# What a nanobody needs to hold bS20

The surface this binder covers is a ridge of helices, studded with arginines and lysines, with leucines and an isoleucine showing between them. It belongs to the small ribosomal subunit protein bS20 from Bacteria division WOR-3. Leu30, Leu34, Leu74 and Ile78 supply the greasy patches, Arg27, Lys31, Lys35, Arg73, Arg77 and Arg80 supply positive charge, and Glu81 is a lone acid among them. A neighboring loop adds Val40 and Lys41.

Target sequence, bS20: MLAKKSISSLKRERQNKRRRVRNRSRRAALKTALKRFQTVKSKAEAEKLLDDVQSTIDRSARHNIIHRNTARRLKSRIAREVAQLH

The binder was a nanobody, a single antibody domain that reaches its target through three loops, CDR1 to CDR3. Residues were numbered straight along the chain, not by an antibody scheme.

Starting binder: DVQLVESGGGLVQAGGSLRLSCAASGFSLEYNTMYWGRQAPGKGREWVSGISRGGGSTAYASSVKGRFTISRDNAKNTLYLQMNNLKPEDTALYYCVKFDLALLLDVEDEEDAGYWGQGTQVTVSS

In silico complex, binder last:
């Protein structure tokens, strides 16, 4: 006997699949932004990327890709890295 | 293919000196925050010294401050730790570490956000 699914259950399943795809993409984008920031060698270059990197971190926290404590640690570390560059 | 190969360890009498080297490959040392860590027998890993990318800042654990000097040679892609006035409590396996900002997504401690070499043994006899 096959289990029957309601219209609302099927809609919920499609929404969950789309959410999982978006979340994987958002995490990958966050990793990319962090790696790009890590490769610059001057303060001027780092400062050019700073707004983008911080926005990506904040967006990741808003979408529950990372915990807000992780977002705080990342932003604190990035600020320290910029301060230590020439 | 990040690789870190430490060398320069050995047996030395208390008060002596050693210079550790870490040959890096697969990345440019100049663009990366690097540090030295160590692990004494029966103890956890301990952060020893760090150097910022671009070389603007160095930092030291209080237990080694004034005795150890971190440096690097970007042309040779090599990190160094000059260790002077060595004490028996400095006996440990010493690791070169490449900091990786993206690893902070997966770990709670900044010390764990890195790629570690296999280490070089330093033994200080009294």
């Amino acid at each position: 006997m096959l289990a029957k699914k309601s219209i609302s259950s099927l809609k919920r399943e499609r929404q969950n699949k789309r959410r999982r795809v978006r979340n994987r993409s958002r995490r990958a984008a966050l990793k990319t932004a962090l790696k790009r920031f890590q490769t610059v060698k001057s303060k001027a270059e780092a400062e050019k990327l700073l707004d983008d990197v911080q926005s990506t971190i904040d967006r990741s926290a808003r979408h529950n890709i990372i915990h807000r404590n992780t977002a705080r640690r990342l932003k604190s570390r990035i600020a320290r890295e910029v301060a230590q560059l020439h | 293919d990040v690789q870190l190969v430490e060398s320069g360890g050995g047996l030395v009498q208390a008060g002596g000196s050693l210079r550790l080297s870490c040959a890096a490959s697969g990345f440019s040392l100049e663009y990366n925050t690097m540090y030295w860590g160590r692990q004494a027998p029966g103890k956890g890993r301990e952060w020893v010294s760090g150097i910022s990318r671009g070389g603007g800042s160095t930092a030291y654990a209080s237990s080694v401050k004034g005795r150890f000097t971190i440096s690097r040679d970007n042309a040779k892609n090599t990190l160094y730790l000059q260790m002077n006035n060595l004490k028996p409590e400095d006996t440990a396996l010493y690791y070169c570490v490449k900091f990786d900002l993206a690893l902070l997504l997966d770990v709670e401690d900044e010390e764990d956000a890195g790629y570690w070499g296999q280490g070089t043994q330093v033994t200080v006899s009294s």

In the starting model, CDR3 did most of the work. Leu101 sat among the greasy residues, while Asp100, Asp106 and Glu110 faced basic ones. From CDR2, Arg53 reached Glu81 and the loop beyond it.

The effect of each mutation was judged by how a structure prediction model rated the interface, so structures and outcomes alike were computed, not measured. Whether any of these designs really binds is unknown. Each step changed the best design so far, which I will call the parent.

## Step 1: L101P

L101P and predicted binding to the target: the direction was sharply downward, so the parent stayed as it was. In CDR3, the binder's Leu101 had touched Leu34, Phe37, Leu74, Arg77 and Ile78, and its backbone had hydrogen-bonded to Gln38. The model could not place Pro101 reliably against any of them. Proline is rigid, and it probably disturbed the loop as well as removing leucine's greasy side chain.

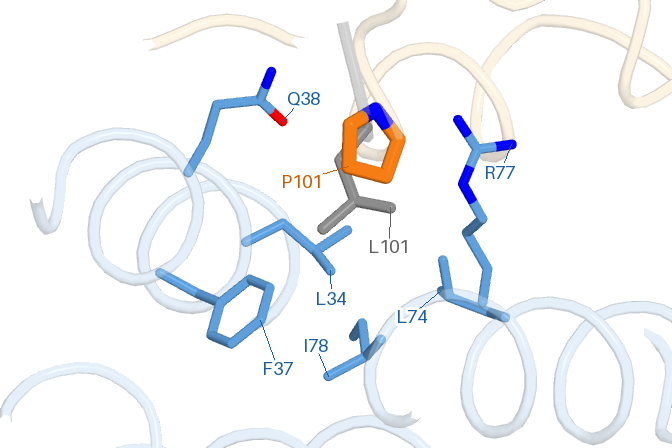
L101P in close-up, with the old side chain in gray, the new one in orange and target residues Leu34, Phe37, Gln38, Leu74, Arg77 and Ile78 in blue. Only one of the repeated predictions is pictured each time, with dashes for its possible hydrogen bonds; the discussion ignores those that don't recur across predictions.

## Step 2: A102V

Should the binder carry A102V, its affinity for the target was predicted to rise, and the mutation joined the parent. Ala102, next along CDR3, had rested against the target's Leu34 and Lys35; Val102 lay against Lys31 and Lys35. Nearby, the binder's Asp100 gave up its salt bridge with Lys35 for a hydrogen bond to Gln38, and Phe99 lost its backbone hydrogen bond to Gln38. Valine's larger nonpolar surface may have covered the lysines' carbon chains better, enough to outweigh those losses.

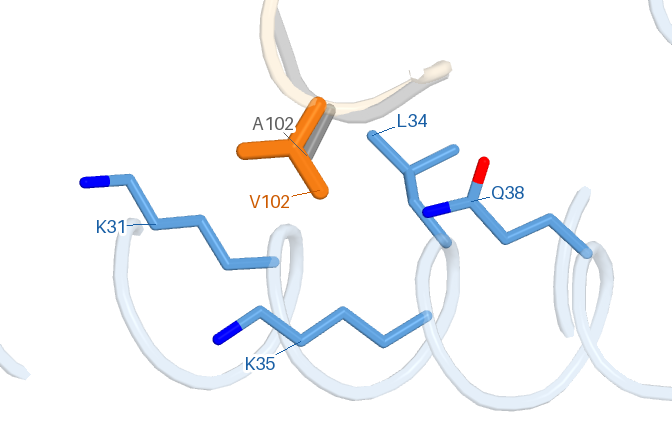
A102V in close-up, with target residues Lys31, Leu34, Lys35 and Gln38.

## Step 3: D100Q

The effect of D100Q on target engagement was predicted to be comparable to the parent, and the mutation was not kept. Asp100 had hydrogen-bonded to the target's Gln38, whereas Gln100 only grazed it. Elsewhere in the binder, Thr33 regained a hydrogen bond to Glu81, Phe99 regained its backbone bond to Gln38, and Leu101 exchanged contact with Gln38 for contact with Leu74. These small gains may have offset the weaker contact at 100.

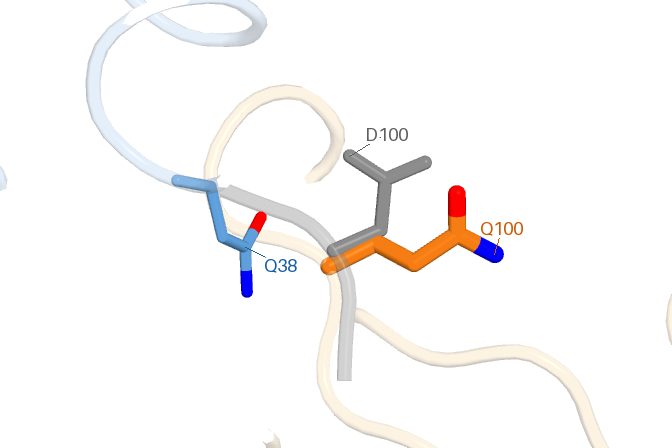
D100Q in close-up, with target residue Gln38.

## Step 4: T33D, L104M and L105I

T33D, L104M and L105I together, and predicted binding to the target: the direction was strongly upward. All three entered the parent. In CDR1, Thr33 had made only slight contact with Arg77 and Glu81; Asp33 formed a salt bridge with Arg77, though it also sat near the like charge of Glu81. In CDR3, Met104 kept Leu104's contacts with Leu74 and Arg77 and added Arg73. Ile105 kept Leu30, Lys31 and Leu34 but let go of Arg27. The new pairing of opposite charges is a plausible contributor, but the three mutations arrived together and their shares cannot be separated.

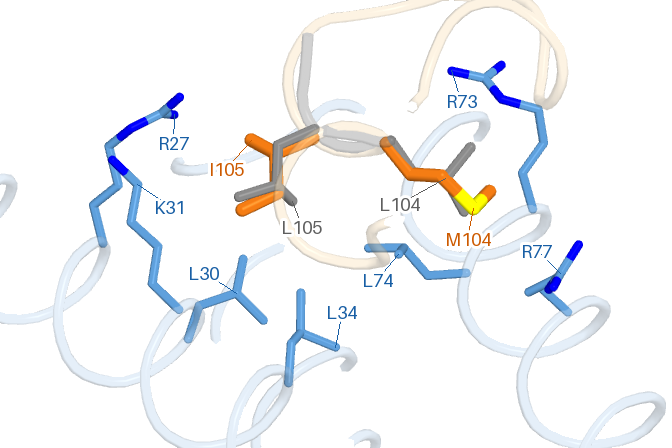
L104M and L105I in close-up, with target residues Arg27, Leu30, Lys31, Leu34, Arg73, Leu74 and Arg77.

## Step 5: R53P and E110D

Should the binder carry R53P and E110D, its affinity for the target was predicted to fall steeply. The parent was unchanged. In CDR2, Arg53 had bridged to Glu81, hydrogen-bonded to the backbone of Phe37 and Val40, and lain against Gln38. Pro53 merely brushed Gln84. In CDR3, Asp110 paired with Arg73 where Glu110 had paired with Arg77 and Arg80. The binder's Glu30 also lost its salt bridge with Lys41. Proline can offer neither arginine's charge nor its hydrogen bonds, a likely part of the cost, though E110D may have added to it.

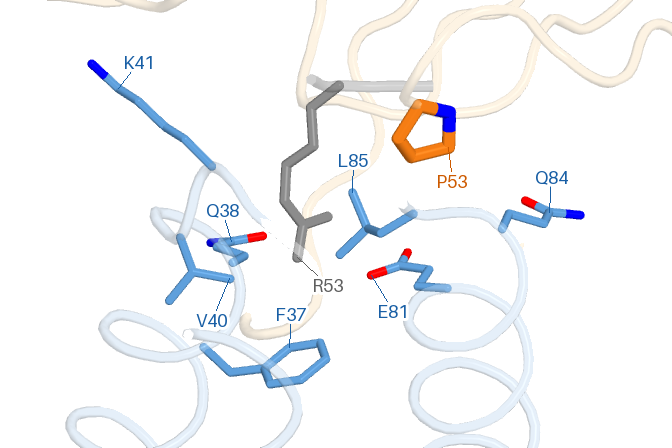
R53P in close-up, with target residues Phe37, Gln38, Val40, Lys41, Glu81, Gln84 and Leu85.

## Step 6: R53F and L101F

The effect of R53F and L101F on target engagement was predicted to be much reduced relative to the parent, which therefore stood. Phe53 touched Leu85 but had none of Arg53's polar contacts. Phe101 kept the backbone hydrogen bond to Gln38 and gained Phe37 and Glu81, but lost Leu74. Glu30 again let go of Lys41, and Met104 lost Arg77. An uncharged ring cannot replace arginine's bridge to Glu81, which probably hurt; how much L101F contributed was not clear from this pair.

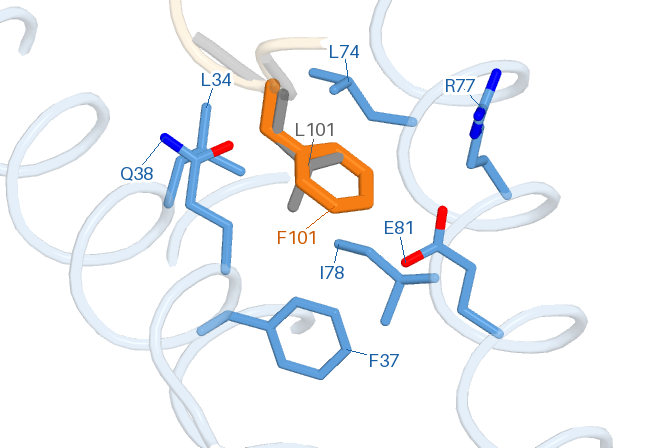
L101F in close-up, with target residues Leu34, Phe37, Gln38, Leu74, Arg77, Ile78 and Glu81.

## Step 7: R53I

R53I and predicted binding to the target: the direction was downward, and the parent stayed. This time position 53 changed alone. Ile53 lay against Glu81 and Leu85, but the salt bridge and the hydrogen bonds to the target's backbone were gone, as was Glu30's contact with Lys41. Val102 gained Leu34 in return. The likely lesson is that a greasy side chain beside Glu81 leaves that acid's charge unanswered.

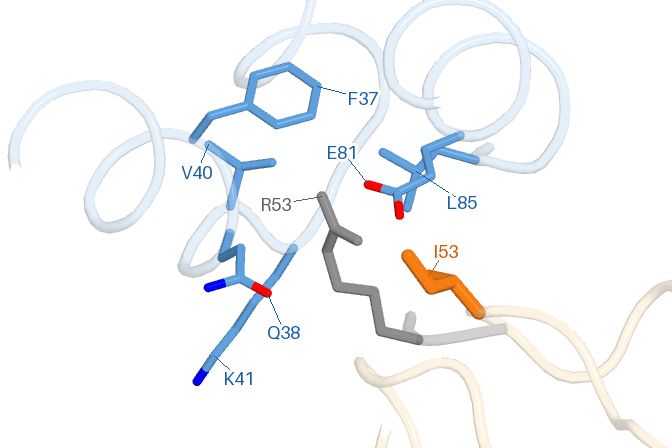
R53I in close-up, with target residues Phe37, Gln38, Val40, Lys41, Glu81 and Leu85.

## Step 8: I105K and D106Q

Should the binder carry I105K and D106Q, its affinity for the target was predicted to fall steeply, so neither was kept. In CDR3, Ile105 had nestled against Leu30, Lys31 and Leu34, and Asp106 had bridged to Arg27. Neither replacement was placed dependably. Lysine brings positive charge to a greasy spot next to the target's own Lys31, a probable source of trouble; what D106Q added cannot be told from this pair.

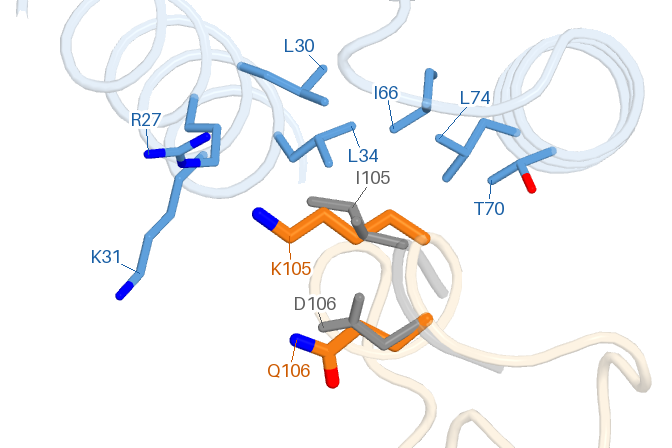
I105K and D106Q in close-up, with target residues Arg27, Leu30, Lys31, Leu34, Ile66, Thr70 and Leu74.

## Step 9: S57H, I105M and E108Y

The effect of S57H, I105M and E108Y on target engagement was predicted to be much reduced relative to the parent, which was retained. The whole binder shifted on the target. In CDR2, His57 lost Ser57's contacts with Gln84, including a hydrogen bond to its backbone. In CDR3, Met105 reached Arg27 and Ile66 but left Leu34, and Tyr108 lost the backbone hydrogen bond to Arg73. Tyr31 and Glu30 both came away from Lys41. With the pose moved, the contacts cannot say which mutation was to blame.

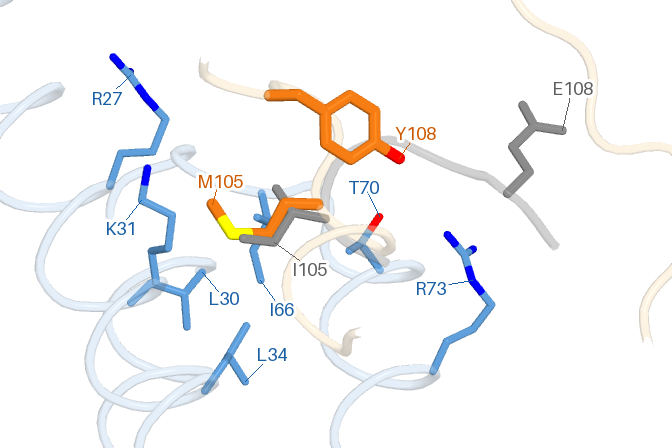
I105M and E108Y in close-up, with target residues Arg27, Leu30, Lys31, Leu34, Ile66, Thr70 and Arg73.

## Step 10: Y31L, F99H and D106P

Y31L, F99H and D106P together, and predicted binding to the target: the direction was sharply downward. The parent held. Tyr31 in CDR1 had covered Lys41, Phe99 in CDR3 had lain against Arg77, and Asp106 had bridged to Arg27. None of the three new side chains settled reliably. Proline's rigidity may have disturbed the loop at 106, but with three mutations at once the shares cannot be assigned.

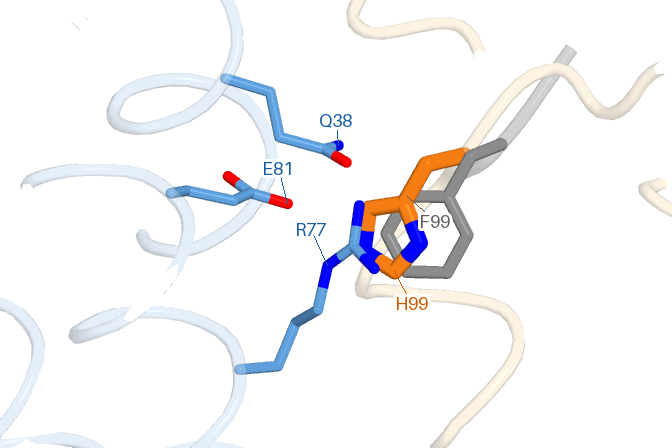
F99H in close-up, with target residues Gln38, Arg77 and Glu81.

## Step 11: Y31W and D106Y

Should the binder carry Y31W and D106Y, its affinity for the target was predicted to rise, and both joined the parent. Trp31 stayed over Lys41, as Tyr31 had. Tyr106 exchanged Asp106's salt bridge with Arg27 for a hydrogen bond to Lys31. Ser52 gained Gln84, while Glu30 lost Lys41 and Val102 lost Lys31. Tryptophan's larger aromatic surface may have helped over Lys41, but the tally of contacts is mixed and does not settle which mutation mattered.

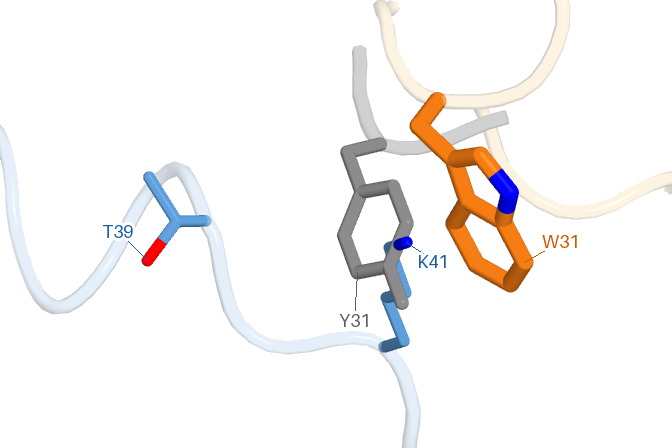
Y31W in close-up, with target residues Thr39 and Lys41.

## Step 12: D100S, Y106R and V107F

The effect of D100S, Y106R and V107F on target engagement was predicted to be much reduced relative to the parent, which went forward unaltered. Ser100 kept the hydrogen bond to Gln38. Arg106 lost Tyr106's bond to Lys31, and Phe107 spread over Arg27, Lys31, Ile65 and Ile66, where Val107 had only skimmed Arg73. In CDR2, Arg53 lost hydrogen bonds to the backbone of Phe37 and Gln38. Arginine at 106 probably met repulsion from the basic residues there, so phenylalanine's new contacts were not enough.

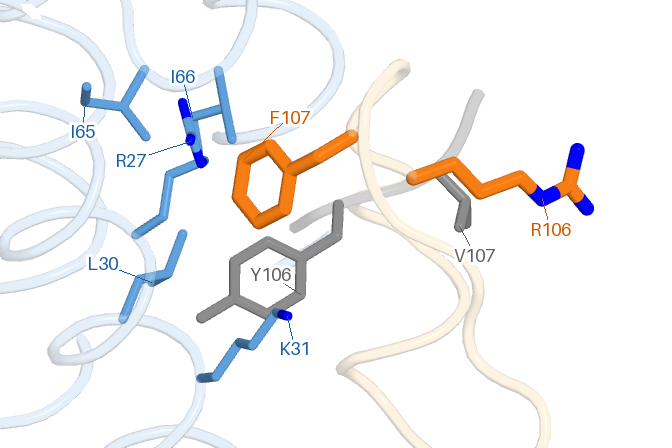
V107F and Y106R in close-up, the old binder laid onto the new pose, with target residues Arg27, Leu30, Lys31, Ile65 and Ile66.

## Step 13: L101F

L101F and predicted binding to the target: the direction was downward, and the parent remained. Here the mutation stood alone. Phe101 kept its backbone hydrogen bond to Gln38 and touched Phe37 and Glu81, but it lost Leu74. Asp100 also lost its hydrogen bond to Gln38, and Ser52 its contact with Gln84. The bulkier ring was still greasy, so its size and shape probably suited this pocket less well than leucine's.

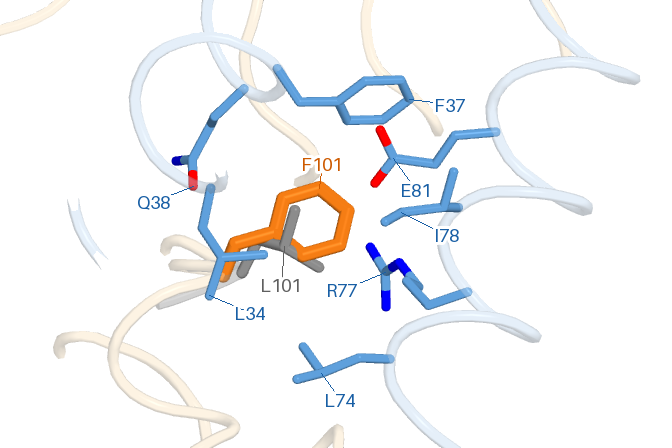
L101F in close-up, with target residues Leu34, Phe37, Gln38, Leu74, Arg77, Ile78 and Glu81.

## Step 14: L101A and E108K

Should the binder carry L101A and E108K, its affinity for the target was predicted to fall, and the parent was kept. Ala101 held the backbone hydrogen bond to Gln38 but no longer reached Leu34, Leu74, Arg77 or Ile78. Lys108 kept the backbone hydrogen bond to Arg73 that Glu108 had made. Alanine is probably too small to fill leucine's place, though a positive charge at 108 may also have cost something.

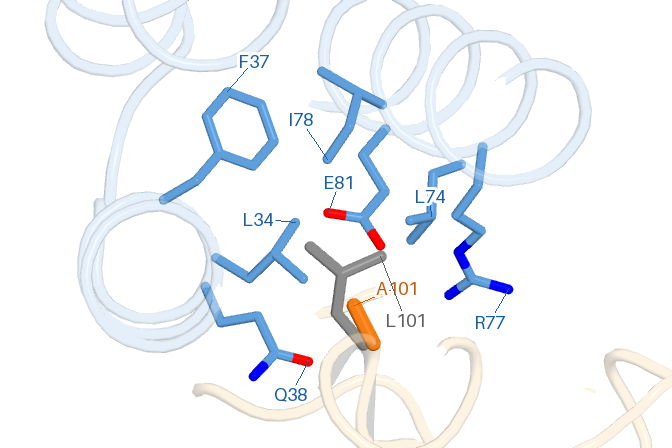
L101A in close-up, with target residues Leu34, Phe37, Gln38, Leu74, Arg77, Ile78 and Glu81.

## Step 15: E108V

The effect of E108V on target engagement was predicted to be comparable to the parent, and the mutation was not adopted. Val108 made the same backbone hydrogen bond to Arg73 as Glu108. Since that contact comes from the binder's backbone, the side chain's identity probably matters little between these two.

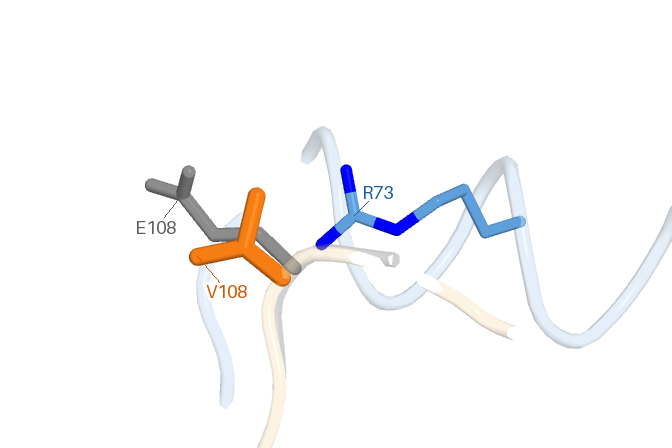
E108V in close-up, with target residue Arg73.

## Step 16: D100N and V107Y

D100N and V107Y together, and predicted binding to the target: the direction was downward, leaving the parent in place. Asn100 only skimmed Gln38, where Asp100 had hydrogen-bonded. Tyr107 stayed at the edge of Arg73, much as Val107 had, and the binder's Tyr35 gained a hydrogen bond to Arg77. These contacts do not really explain the fall, especially as D100Q had loosened the same contact at no predicted cost in an earlier parent.

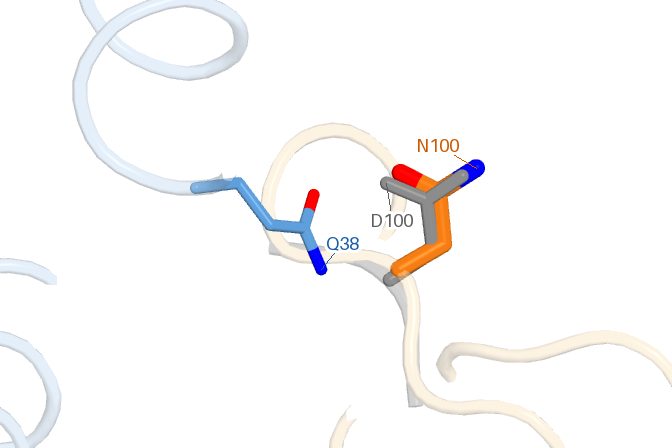
D100N in close-up, with target residue Gln38.

## Step 17: G54R, D100H and E110K

Should the binder carry G54R, D100H and E110K, its affinity for the target was predicted to fall steeply. The parent did not change. Gly54 in CDR2 had made no steady contact, Asp100 had bonded to Gln38, and Glu110 had bridged to Arg77 and Arg80. None of the replacements was placed with any certainty. Lysine at 110 puts positive charge opposite two arginines, and that repulsion is a likely contributor, though three mutations came at once.

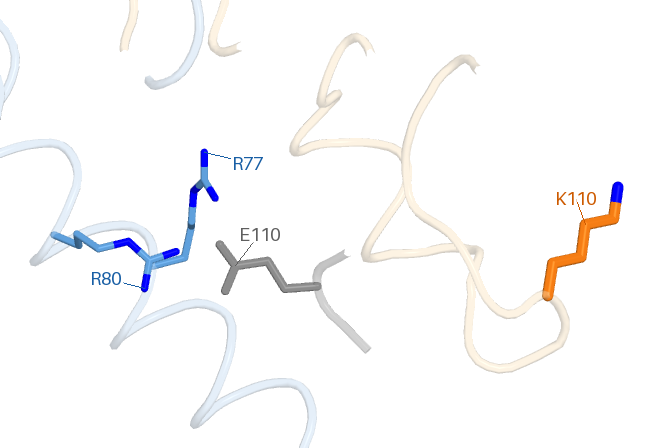
E110K in close-up, the variant laid onto the earlier design's pose, with target residues Arg77 and Arg80.

## Step 18: W31Y, F99G and Y106E

The effect of W31Y, F99G and Y106E on target engagement was predicted to be much reduced relative to the parent, which again stood. Tyr31 still covered Lys41, and Glu106 formed a salt bridge with Lys31. But Gly99 lost Phe99's contact with Arg77, Asp33 lost its salt bridge with the same arginine, and Asp100 and Glu108 lost their hydrogen bonds. Glycine has no side chain to lay against Arg77, which may be part of the loss; the new charge pair at 106 did not make up for it.

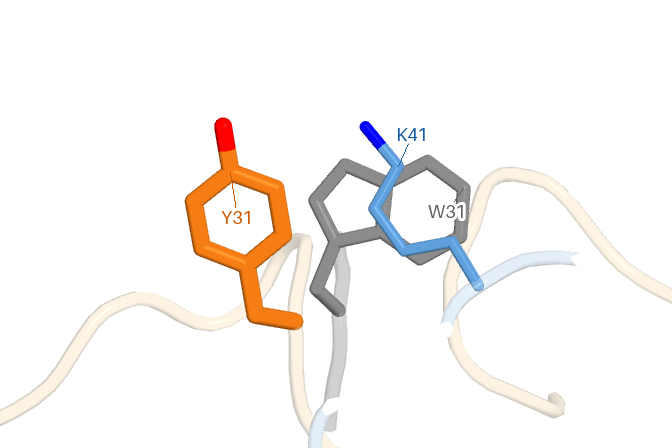
W31Y in close-up, with target residue Lys41.

## Step 19: D33Q, D100S and E110L

D33Q, D100S and E110L together, and predicted binding to the target: the direction was sharply downward, and the parent was kept. Gln33 held Arg77 by a hydrogen bond in place of Asp33's salt bridge. Ser100 hardly met Gln38, and Leu110 grazed Arg77 without Glu110's bridges to Arg77 and Arg80. Leu101's new contact with Phe37 did not compensate. Removing negative charges that faced arginines probably explains much of this, without showing which one counted most.

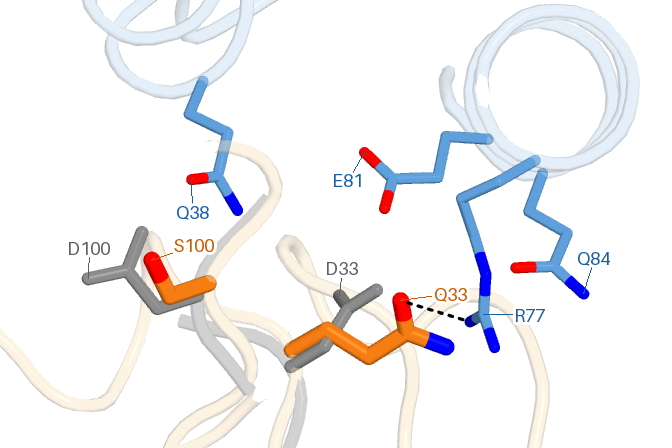
D33Q and D100S in close-up, with target residues Gln38, Arg77, Glu81 and Gln84.

## The design that stood at the end

The best design was the parent from step 11, carrying Y31W, T33D, A102V, L104M, L105I and D106Y. Its predicted binding was far better than the start's, and the model was confident of its interface.

Final binder: DVQLVESGGGLVQAGGSLRLSCAASGFSLEWNDMYWGRQAPGKGREWVSGISRGGGSTAYASSVKGRFTISRDNAKNTLYLQMNNLKPEDTALYYCVKFDLVLMIYVEDEEDAGYWGQGTQVTVSS

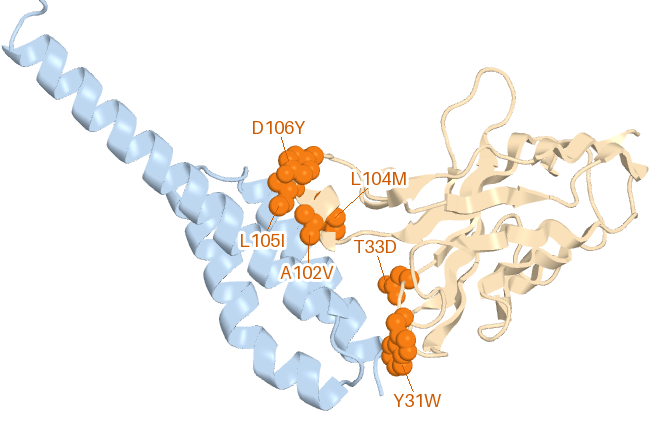
The whole final complex, with the target in pale blue, the binder in pale orange and the side chains that differ from the start as orange spheres.

## What this target wants from a binder

The predictions favor a greasy center ringed by charges that answer the target's own. Position 101 wants leucine: phenylalanine alone was worse, and proline much worse. Alanine also lost ground, though alongside E108K. Position 102 favors valine over alanine. Methionine at 104 and isoleucine at 105 came in with a strong gain, but shared it with T33D.

Position 53 wants arginine, which answers Glu81 and holds the backbone of the neighboring loop; isoleucine alone cost binding, and proline and phenylalanine fell further in company. Around Arg77 and Arg80, acids at 33 and 110 look valuable, though every test of them came with other mutations. An aromatic residue at 31 suits Lys41, with tryptophan in the best design, and Phe99 seems worth keeping against Arg77.

Some positions are more forgiving. At 108, valine did as well as glutamate, since the backbone makes the contact. At 100, glutamine matched aspartate in an early parent, while other replacements fell only in company. At 106, tyrosine served in the best design. As for what to avoid, the predictions speak against proline in the contact loops, most directly at 101, and against greasy side chains where Arg53 meets Glu81. Added positive charge facing this basic surface also looks unwise, though it was only ever tried alongside other mutations.